Researcher: The target is the integrase SAM-like N-terminal domain-containing protein from Flavobacterium.

Target sequence: MENARTQGIQRNKLLRYRAVLETYLFYKTDDIPFTVVWRKYVYPKHFISKGTLYNIINTPINKQLKEIDNQISLFD

Starting nanobody sequence: QVQLQESGGGLVQPGGSLRLSCAASGTTVSDSFLGWYRQAPGKERELVASIGFSGSTRYAESVEGRFTISRDNVKNTLYLQMNSLKPEDTAMYYCRDKTNGSWGQGTQVTVSS

The predicted pose of the binder on its target:
Amino acid sequence: MENARTQGIQRNKLLRYRAVLETYLFYKTDDIPFTVVWRKYVYPKHFISKGTLYNIINTPINKQLKEIDNQISLFD
Amino acid sequence: QVQLQESGGGLVQPGGSLRLSCAASGTTVSDSFLGWYRQAPGKERELVASIGFSGSTRYAESVEGRFTISRDNVKNTLYLQMNSLKPEDTAMYYCRDKTNGSWGQGTQVTVSS
């Protein structure tokens, strides 16, 4: 069991990742390539590399957030 | 397993209003990145409106000021309020969960005099 500080750090990281994913999903269409969305919209707002964005979109963010939130609720 | 079911389409006169609904199961609308798309005959499917995880919204330029996307966490339902409807809004309307790529079956909106 991780302590509450470590769970809070991980939760905040996942929330930052979700904000990045939100930017990506707002602008990504079938007509706009991944690299263009990253260059025009994601990088100027979030300052992450293209590789980091690729990792973010392949991360099950909402699943991991729910897992952390379930652990927190056990200590209610 | 995400499932999306649209309803609320129909025939309406120009200048009229409709409210589309998309009932979701297998996901919570407040945790989802959701959108409405439309496809007119002979055209490609296009984004109409989307609502992100934070509740932030975006609209196609052609519908801005006339359409409103919203969600109801109690009913687990996505909405599209369509006002000042025009004949060019005639299309099959689909809801989509952009988080996982799921589509609804679609509901027809026809705007004619």

Modeller: All structures and effects discussed here are computed predictions, plausible but not confirmed by measurement.

Researcher: The first step is F53->I in the binder's CDR2, numbering sequentially along each chain. F53 lies against the target's helical residues R18, L21, E22 and L25, and its backbone hydrogen-bonds to E22. How does the mutation alter recognition?

Modeller: Predicted recognition worsens sharply, so the starting design remains the current lead. No reliable binding pose emerges. Isoleucine is still hydrophobic, but probably cannot cover this stretch of helix as a broad, flat ring does.

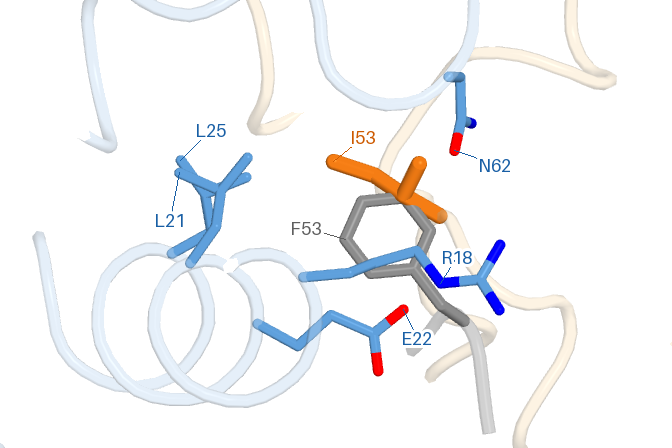
F53->I beside target R18, L21, E22, L25 and N62, with the old side chain gray, the new one orange and target residues blue. Only one of the repeated predictions is pictured each time, with dashes for its possible hydrogen bonds; the text goes by what most predictions agree on, which may be fewer bonds.

Researcher: In CDR3, binder T99 only grazes target N62. Is the T99->V variant a stronger binder?

Modeller: No, it is predicted to bind about as well, and is not kept. Valine brushes target L25. Binder S56 trades packing on target F26 for a hydrogen bond to E22, while binder R58 shifts its hydrogen bond from target Y27 to the F26 backbone. These exchanges may roughly cancel.

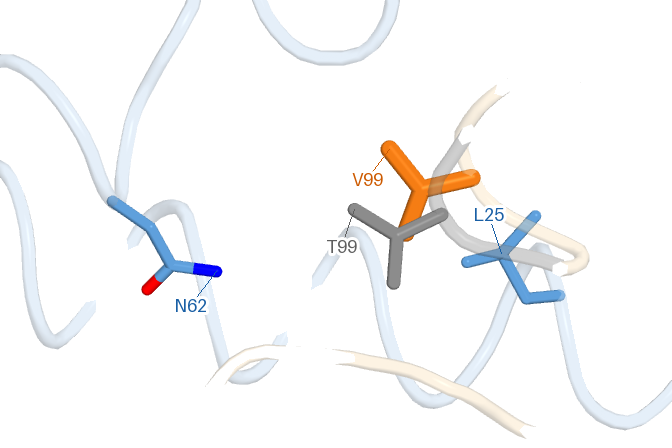
T99->V with target L25 and N62.

Researcher: In CDR2, binder S56 and R58 both rest on target F26, and R58 also packs against and hydrogen-bonds to target Y27. Do S56->K and R58->K give the target a stronger partner?

Modeller: Yes, a stronger predicted partner, which becomes the current lead. Both lysines lie against target F26, and K58 hydrogen-bonds to its backbone, giving up Y27. That arrangement may outweigh placing binder K56 near the like charge of target K45, though neither mutation can be credited alone.

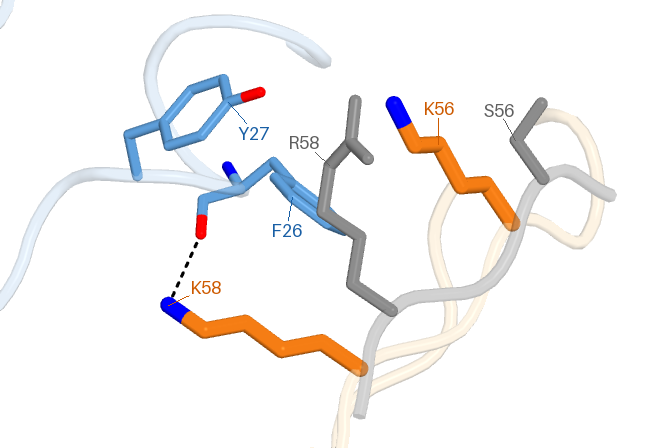
R58->K and S56->K with target F26 and Y27.

Researcher: Next come S32->A, F33->Y, K56->I and K98->E. In CDR1, binder S32 has no stable contact, while F33 meets target E22, L25 and F26. Binder K56 rests on F26, and K98 in CDR3 hydrogen-bonds to the target backbone at L25 and K28. How does recognition change?

Modeller: Modelled recognition improves, and all four mutations enter the current lead. Y33 packs against target E22 and L25 and hydrogen-bonds to the F26 backbone. I56 covers target E22 and F26, E98 leans on L25, and A32 stays free. Binder D31 loses a salt bridge to target R18. The added tyrosine hydroxyl and relief of repulsion near target K45 are plausible contributors, but their effects are not separated.

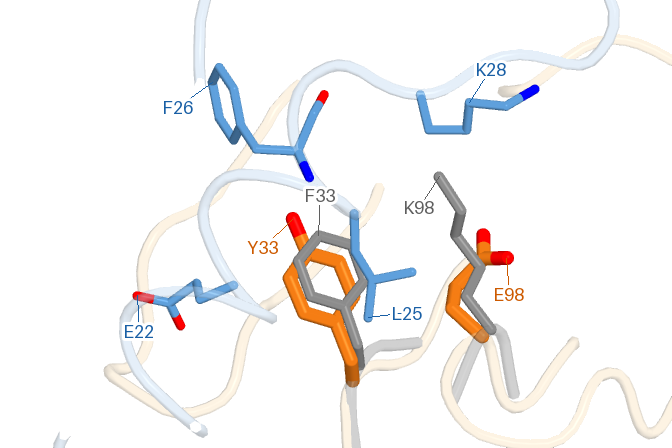
F33->Y and K98->E with target E22, L25, F26 and K28.

Researcher: Binder T28, in CDR1, just reaches target K66. Is the T28->E variant a stronger binder?

Modeller: No, its expected binding is about the same, so threonine stays. Glutamate could pair with the lysine, but forms no lasting contact, perhaps because it remains mobile in water at the interface's edge.

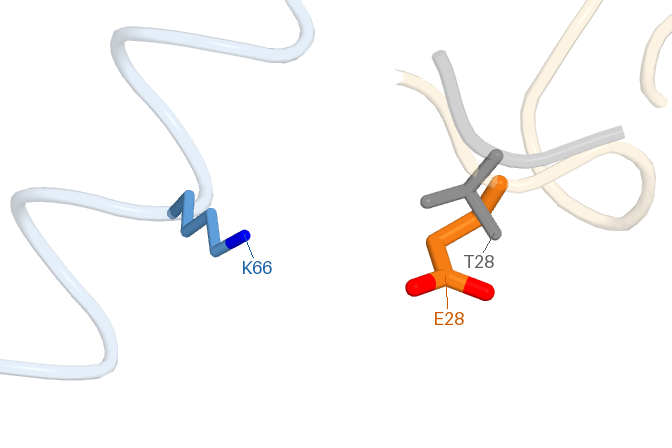
T28->E with target K66.

Researcher: Binder I56 sits against target E22 and F26. Does I56->F give the target a stronger partner than the current lead?

Modeller: No, a far weaker one in the predictions, so isoleucine stays. The new ring only skims target E22 and loses F26. It is probably too bulky or rigid to settle there, despite having an aromatic neighbour available.

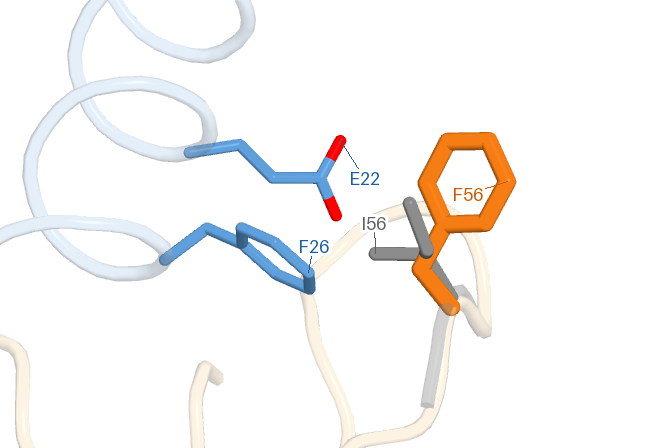
I56->F with target E22 and F26.

Researcher: Binder D31 hydrogen-bonds through its backbone to target N62, and T99 grazes target L21. The rings of Y33 and F53 together cover target R18, L21, E22 and L25. How do D31->E, Y33->R, F53->I and T99->S alter recognition?

Modeller: Predicted recognition becomes much worse, with no dependable pose, and the set is dropped. F53->I was already damaging alone and may suffice to explain this, though removing the other ring could add to the loss.

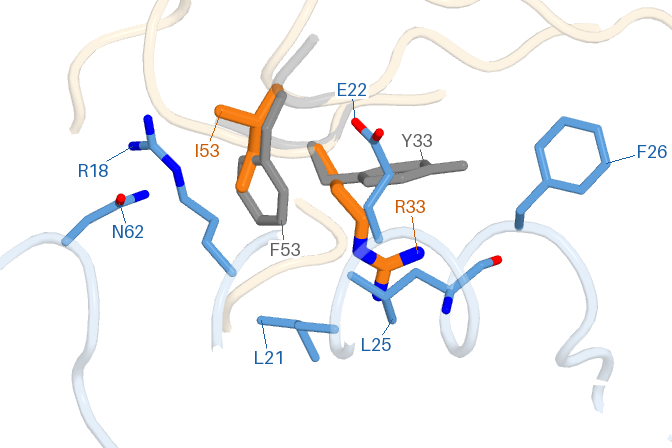
F53->I and Y33->R, overlaid on the earlier design's pose, with target R18, L21, E22, L25, F26 and N62.

Researcher: Binder Y33 and K58 hydrogen-bond to the backbone of target F26. Binder G52 lightly touches target E22, to which S54 hydrogen-bonds through both backbone and side chain. Is a variant with Y33->M, G52->D, S54->T and K58->E a stronger binder?

Modeller: No, it is predicted to be far weaker, and the current lead stands. Its placement on the target is uncertain. Aspartate at 52 may crowd and repel target E22, and methionine lacks tyrosine's hydroxyl, but no single cause is isolated.

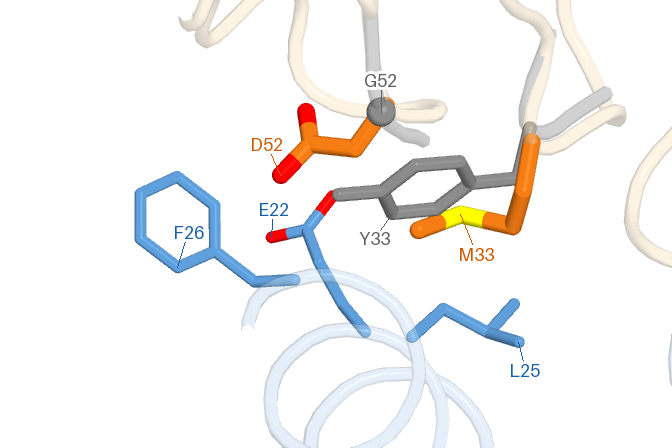
Y33->M and G52->D, overlaid on the earlier design's pose, with target E22, L25 and F26.

Researcher: Take D31->E, Y33->R, F53->L and S54->A, changing the binder's contact with target N62, both rings on the helix and the serine bonded to target E22. Does the target gain a stronger partner?

Modeller: No, a much weaker one is expected, and none of these is kept. No convincing complex forms. Losing both aromatic surfaces along with the serine hydroxyl probably removes too much support around target E22.

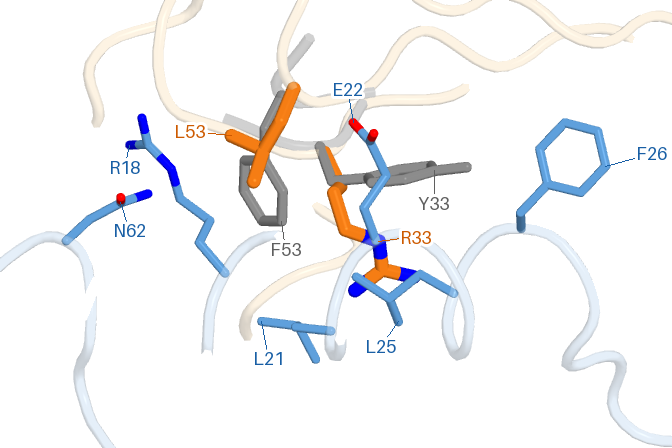
F53->L and Y33->R, overlaid on the earlier design's pose, with target R18, L21, E22, L25, F26 and N62.

Researcher: Binder D31 bonds to target N62, and F53 spans target R18, L21 and E22. How do D31->I and F53->L alter recognition?

Modeller: Computed recognition deteriorates greatly, so both are discarded. The binder finds no settled pose even with Y33 and S54 intact. Leucine may be as poor a substitute for the ring as isoleucine, although losing the aspartate could also matter.

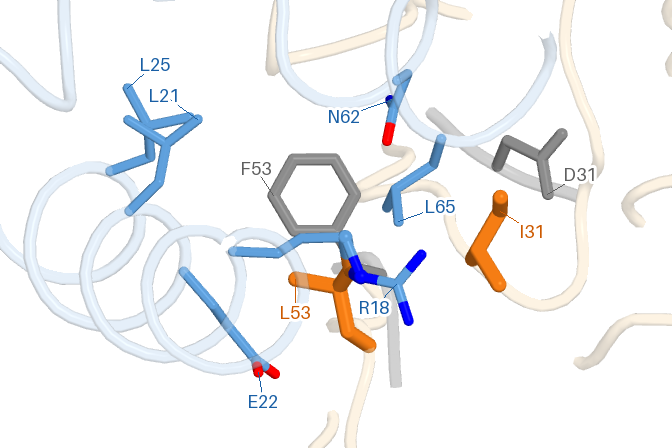
F53->L and D31->I with target R18, L21, E22, L25, N62 and L65.

Researcher: Now consider D31->S, Y33->L, S54->K and K58->H. Binder D31 hydrogen-bonds to target N62, S54 to target E22, and Y33 and K58 to the target's F26 backbone. Is this variant a stronger binder?

Modeller: No, modelled binding is far weaker, and the current lead is unchanged. With no trustworthy pose, I can only infer that disrupting the hydrogen bonds around target E22 and F26 is costly. Retaining binder F53 is not enough.

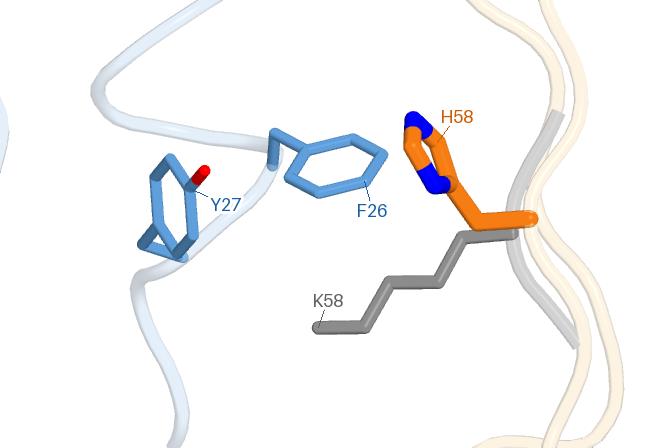
K58->H, overlaid on the earlier design's pose, with target F26 and Y27.

Researcher: Binder F53 lies on target R18, L21 and E22, with its backbone bonded to E22, while T99 brushes target L21. Do F53->P and T99->N make a stronger partner?

Modeller: No, a far weaker predicted partner, which is set aside. It has no clear docking position. Proline removes both the aromatic ring and the backbone amide hydrogen, and may bend CDR2, making it the likelier cause.

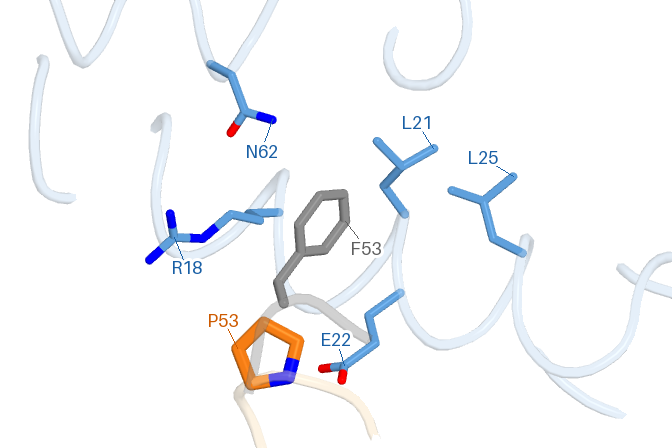
F53->P with target R18, L21, E22, L25 and N62.

Researcher: In the current lead, binder T99 makes only glancing contact with target L21. How does T99->V alter recognition in this setting?

Modeller: Predicted recognition improves, and this becomes the current lead. Valine lightly touches target L21 and L25. Replacing a hydroxyl with a methyl may suit those leucines, though such faint contacts explain little. The same mutation was neutral in the starting design, so its value seems to depend on the intervening changes.

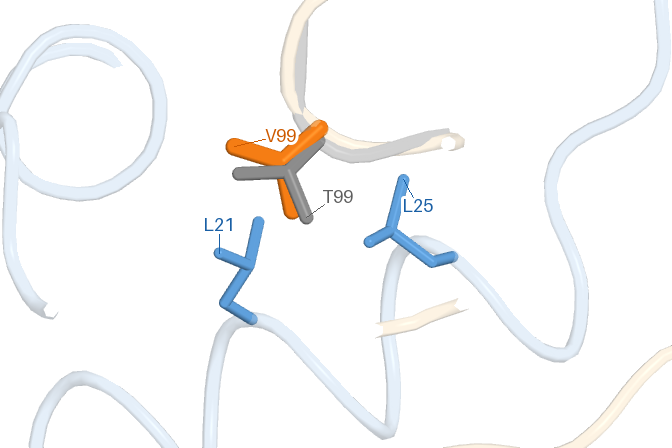
T99->V with target L21 and L25.

Researcher: Binder T28 has no persistent contact, D31 bonds to target N62, G52 skims target E22, and V99 brushes the two target leucines. Is a variant with T28->I, D31->E, G52->H and V99->L a stronger binder?

Modeller: No, it is expected to be much weaker and is not carried forward. Its pose is unresolved. Histidine may not fit where glycine approaches the helix, although the accompanying mutations prevent a firm assignment.

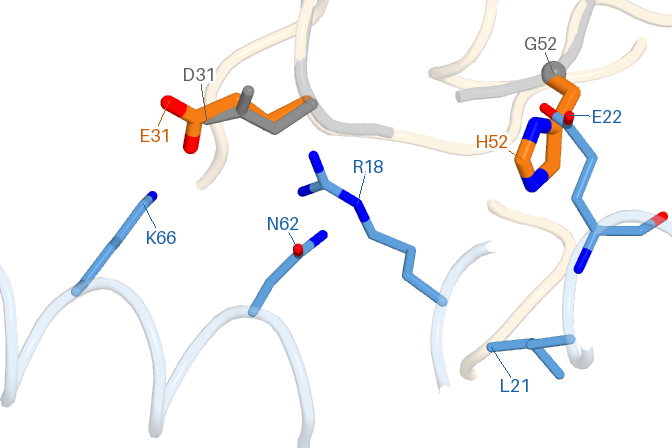
D31->E and G52->H, overlaid on the earlier design's pose, with target R18, L21, E22, N62 and K66.

Researcher: Binder D31 meets target N62, while Y33, F53 and I56 pack along the target helix from R18 to F26. Do D31->Y, Y33->A, F53->L and I56->V give the target a stronger partner?

Modeller: No, a far weaker one by prediction, so the current lead holds. No credible pose appears. Shrinking three packing side chains probably strips away much of the contact surface, and tyrosine at 31 does not rescue it.

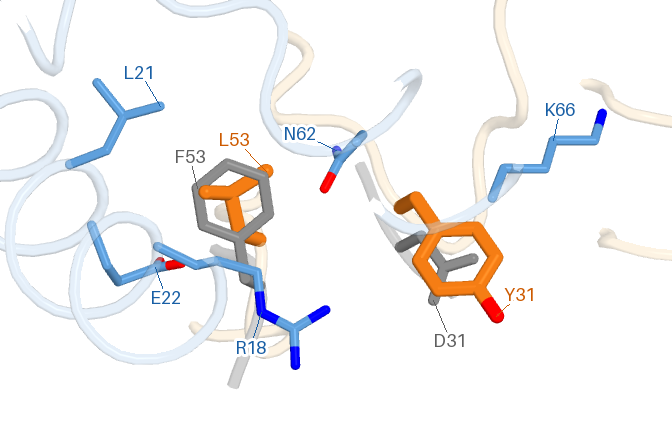
F53->L and D31->Y with target R18, L21, E22, N62 and K66.

Researcher: Binder T28, S30 and A32 in CDR1 and N100 in CDR3 all lack stable target contacts. How do T28->D, S30->E, A32->S and N100->S alter recognition?

Modeller: Modelled recognition is essentially unchanged, and they are not adopted. D28 forms a salt bridge with target K66, while the other three remain unengaged. Binder F53 and E98 gain packing against target L25. The bridge may add little because water competes for exposed charges.

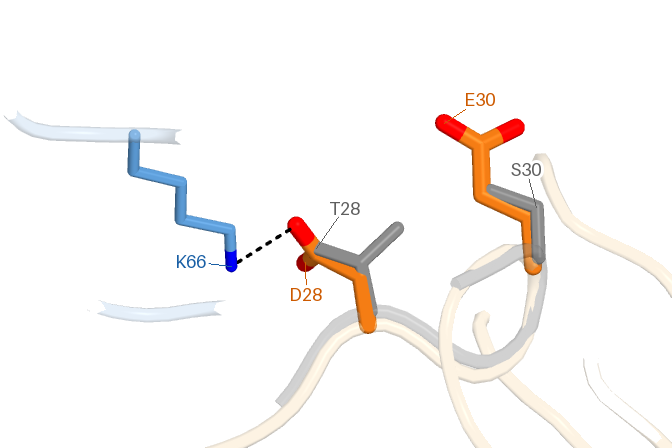
T28->D and S30->E with target K66.

Researcher: Binder T57, in CDR2, grazes target F26, and V99 grazes target L21 and L25. Is the variant with T57->N and V99->G a stronger binder?

Modeller: No, predicted binding is far weaker, and both are rejected. N57 still brushes target F26, G99 brushes only L25, and binder F53 gains packing on L25. These small shifts do not explain the loss. Replacing two beta-branched residues might loosen the loops.

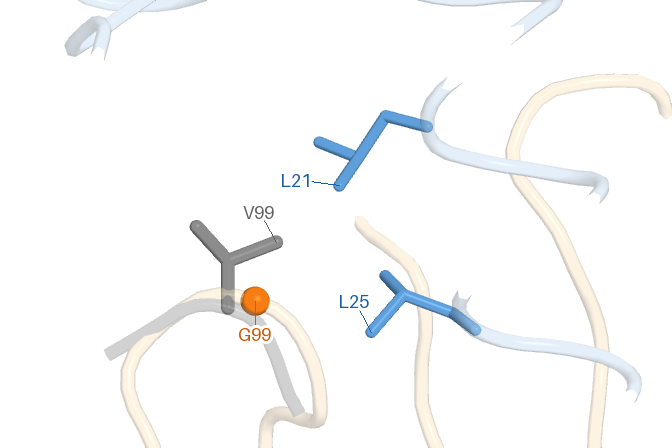
V99->G with target L21 and L25.

Researcher: Neither binder T28 nor S30 steadily engages the target. Do T28->D and S30->E, as a pair, give it a stronger partner?

Modeller: No, an equivalent one in the predictions, so the current lead remains. D28 again pairs with target K66, E30 stays free, and binder F53 gains contact with target L25. This suggests again that a peripheral salt bridge contributes little.

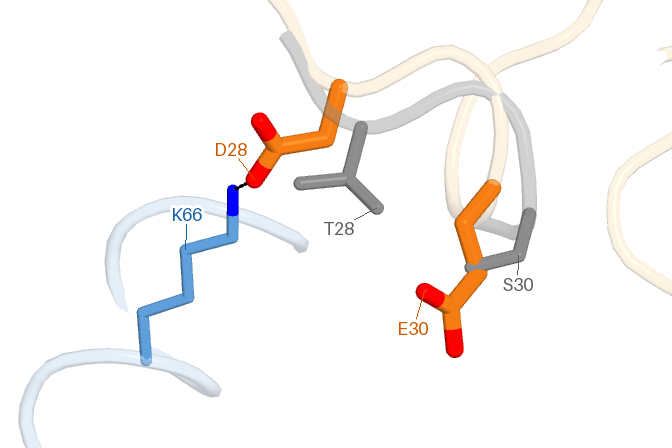
The pair T28->D and S30->E with target K66.

Researcher: Which design is best overall?

Modeller: The current lead, carrying S32->A, F33->Y, S56->I, R58->K, K98->E and T99->V relative to the start. It is predicted to bind far better than the starting nanobody, with a confidently modelled interface.

Final sequence: QVQLQESGGGLVQPGGSLRLSCAASGTTVSDAYLGWYRQAPGKERELVASIGFSGITKYAESVEGRFTISRDNVKNTLYLQMNSLKPEDTAMYYCRDEVNGSWGQGTQVTVSS

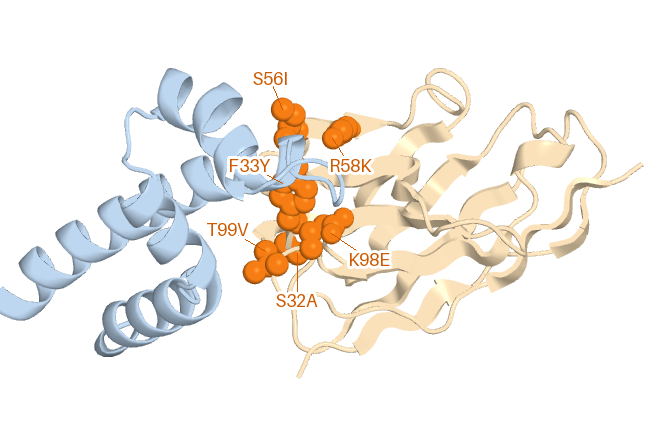
The whole final complex, with the target pale blue, the binder pale orange and side chains that differ from the start as orange spheres.

Researcher: What does this target want from a binder?

Modeller: The predictions favor close packing along the target's R18, L21, E22, L25 and F26. On the binder, that means phenylalanine at 53, tyrosine at 33 and isoleucine at 56. Hydrogen bonds complete the interface: binder S54 and the F53 backbone to target E22, binder Y33 and K58 to the target's F26 backbone, and the binder's D31 backbone to target N62. In this setting, a small hydrophobic valine at 99 also helps.

They disfavor trading the ring at binder 53 for an aliphatic side chain, or placing phenylalanine at 56. Enlarging G52, removing the ring at 33 and replacing S54 also look risky, as does pairing T57->N with V99->G, though that evidence comes only from combined mutations. Acidic residues at binder 28 and 30 are tolerated but bring no predicted gain.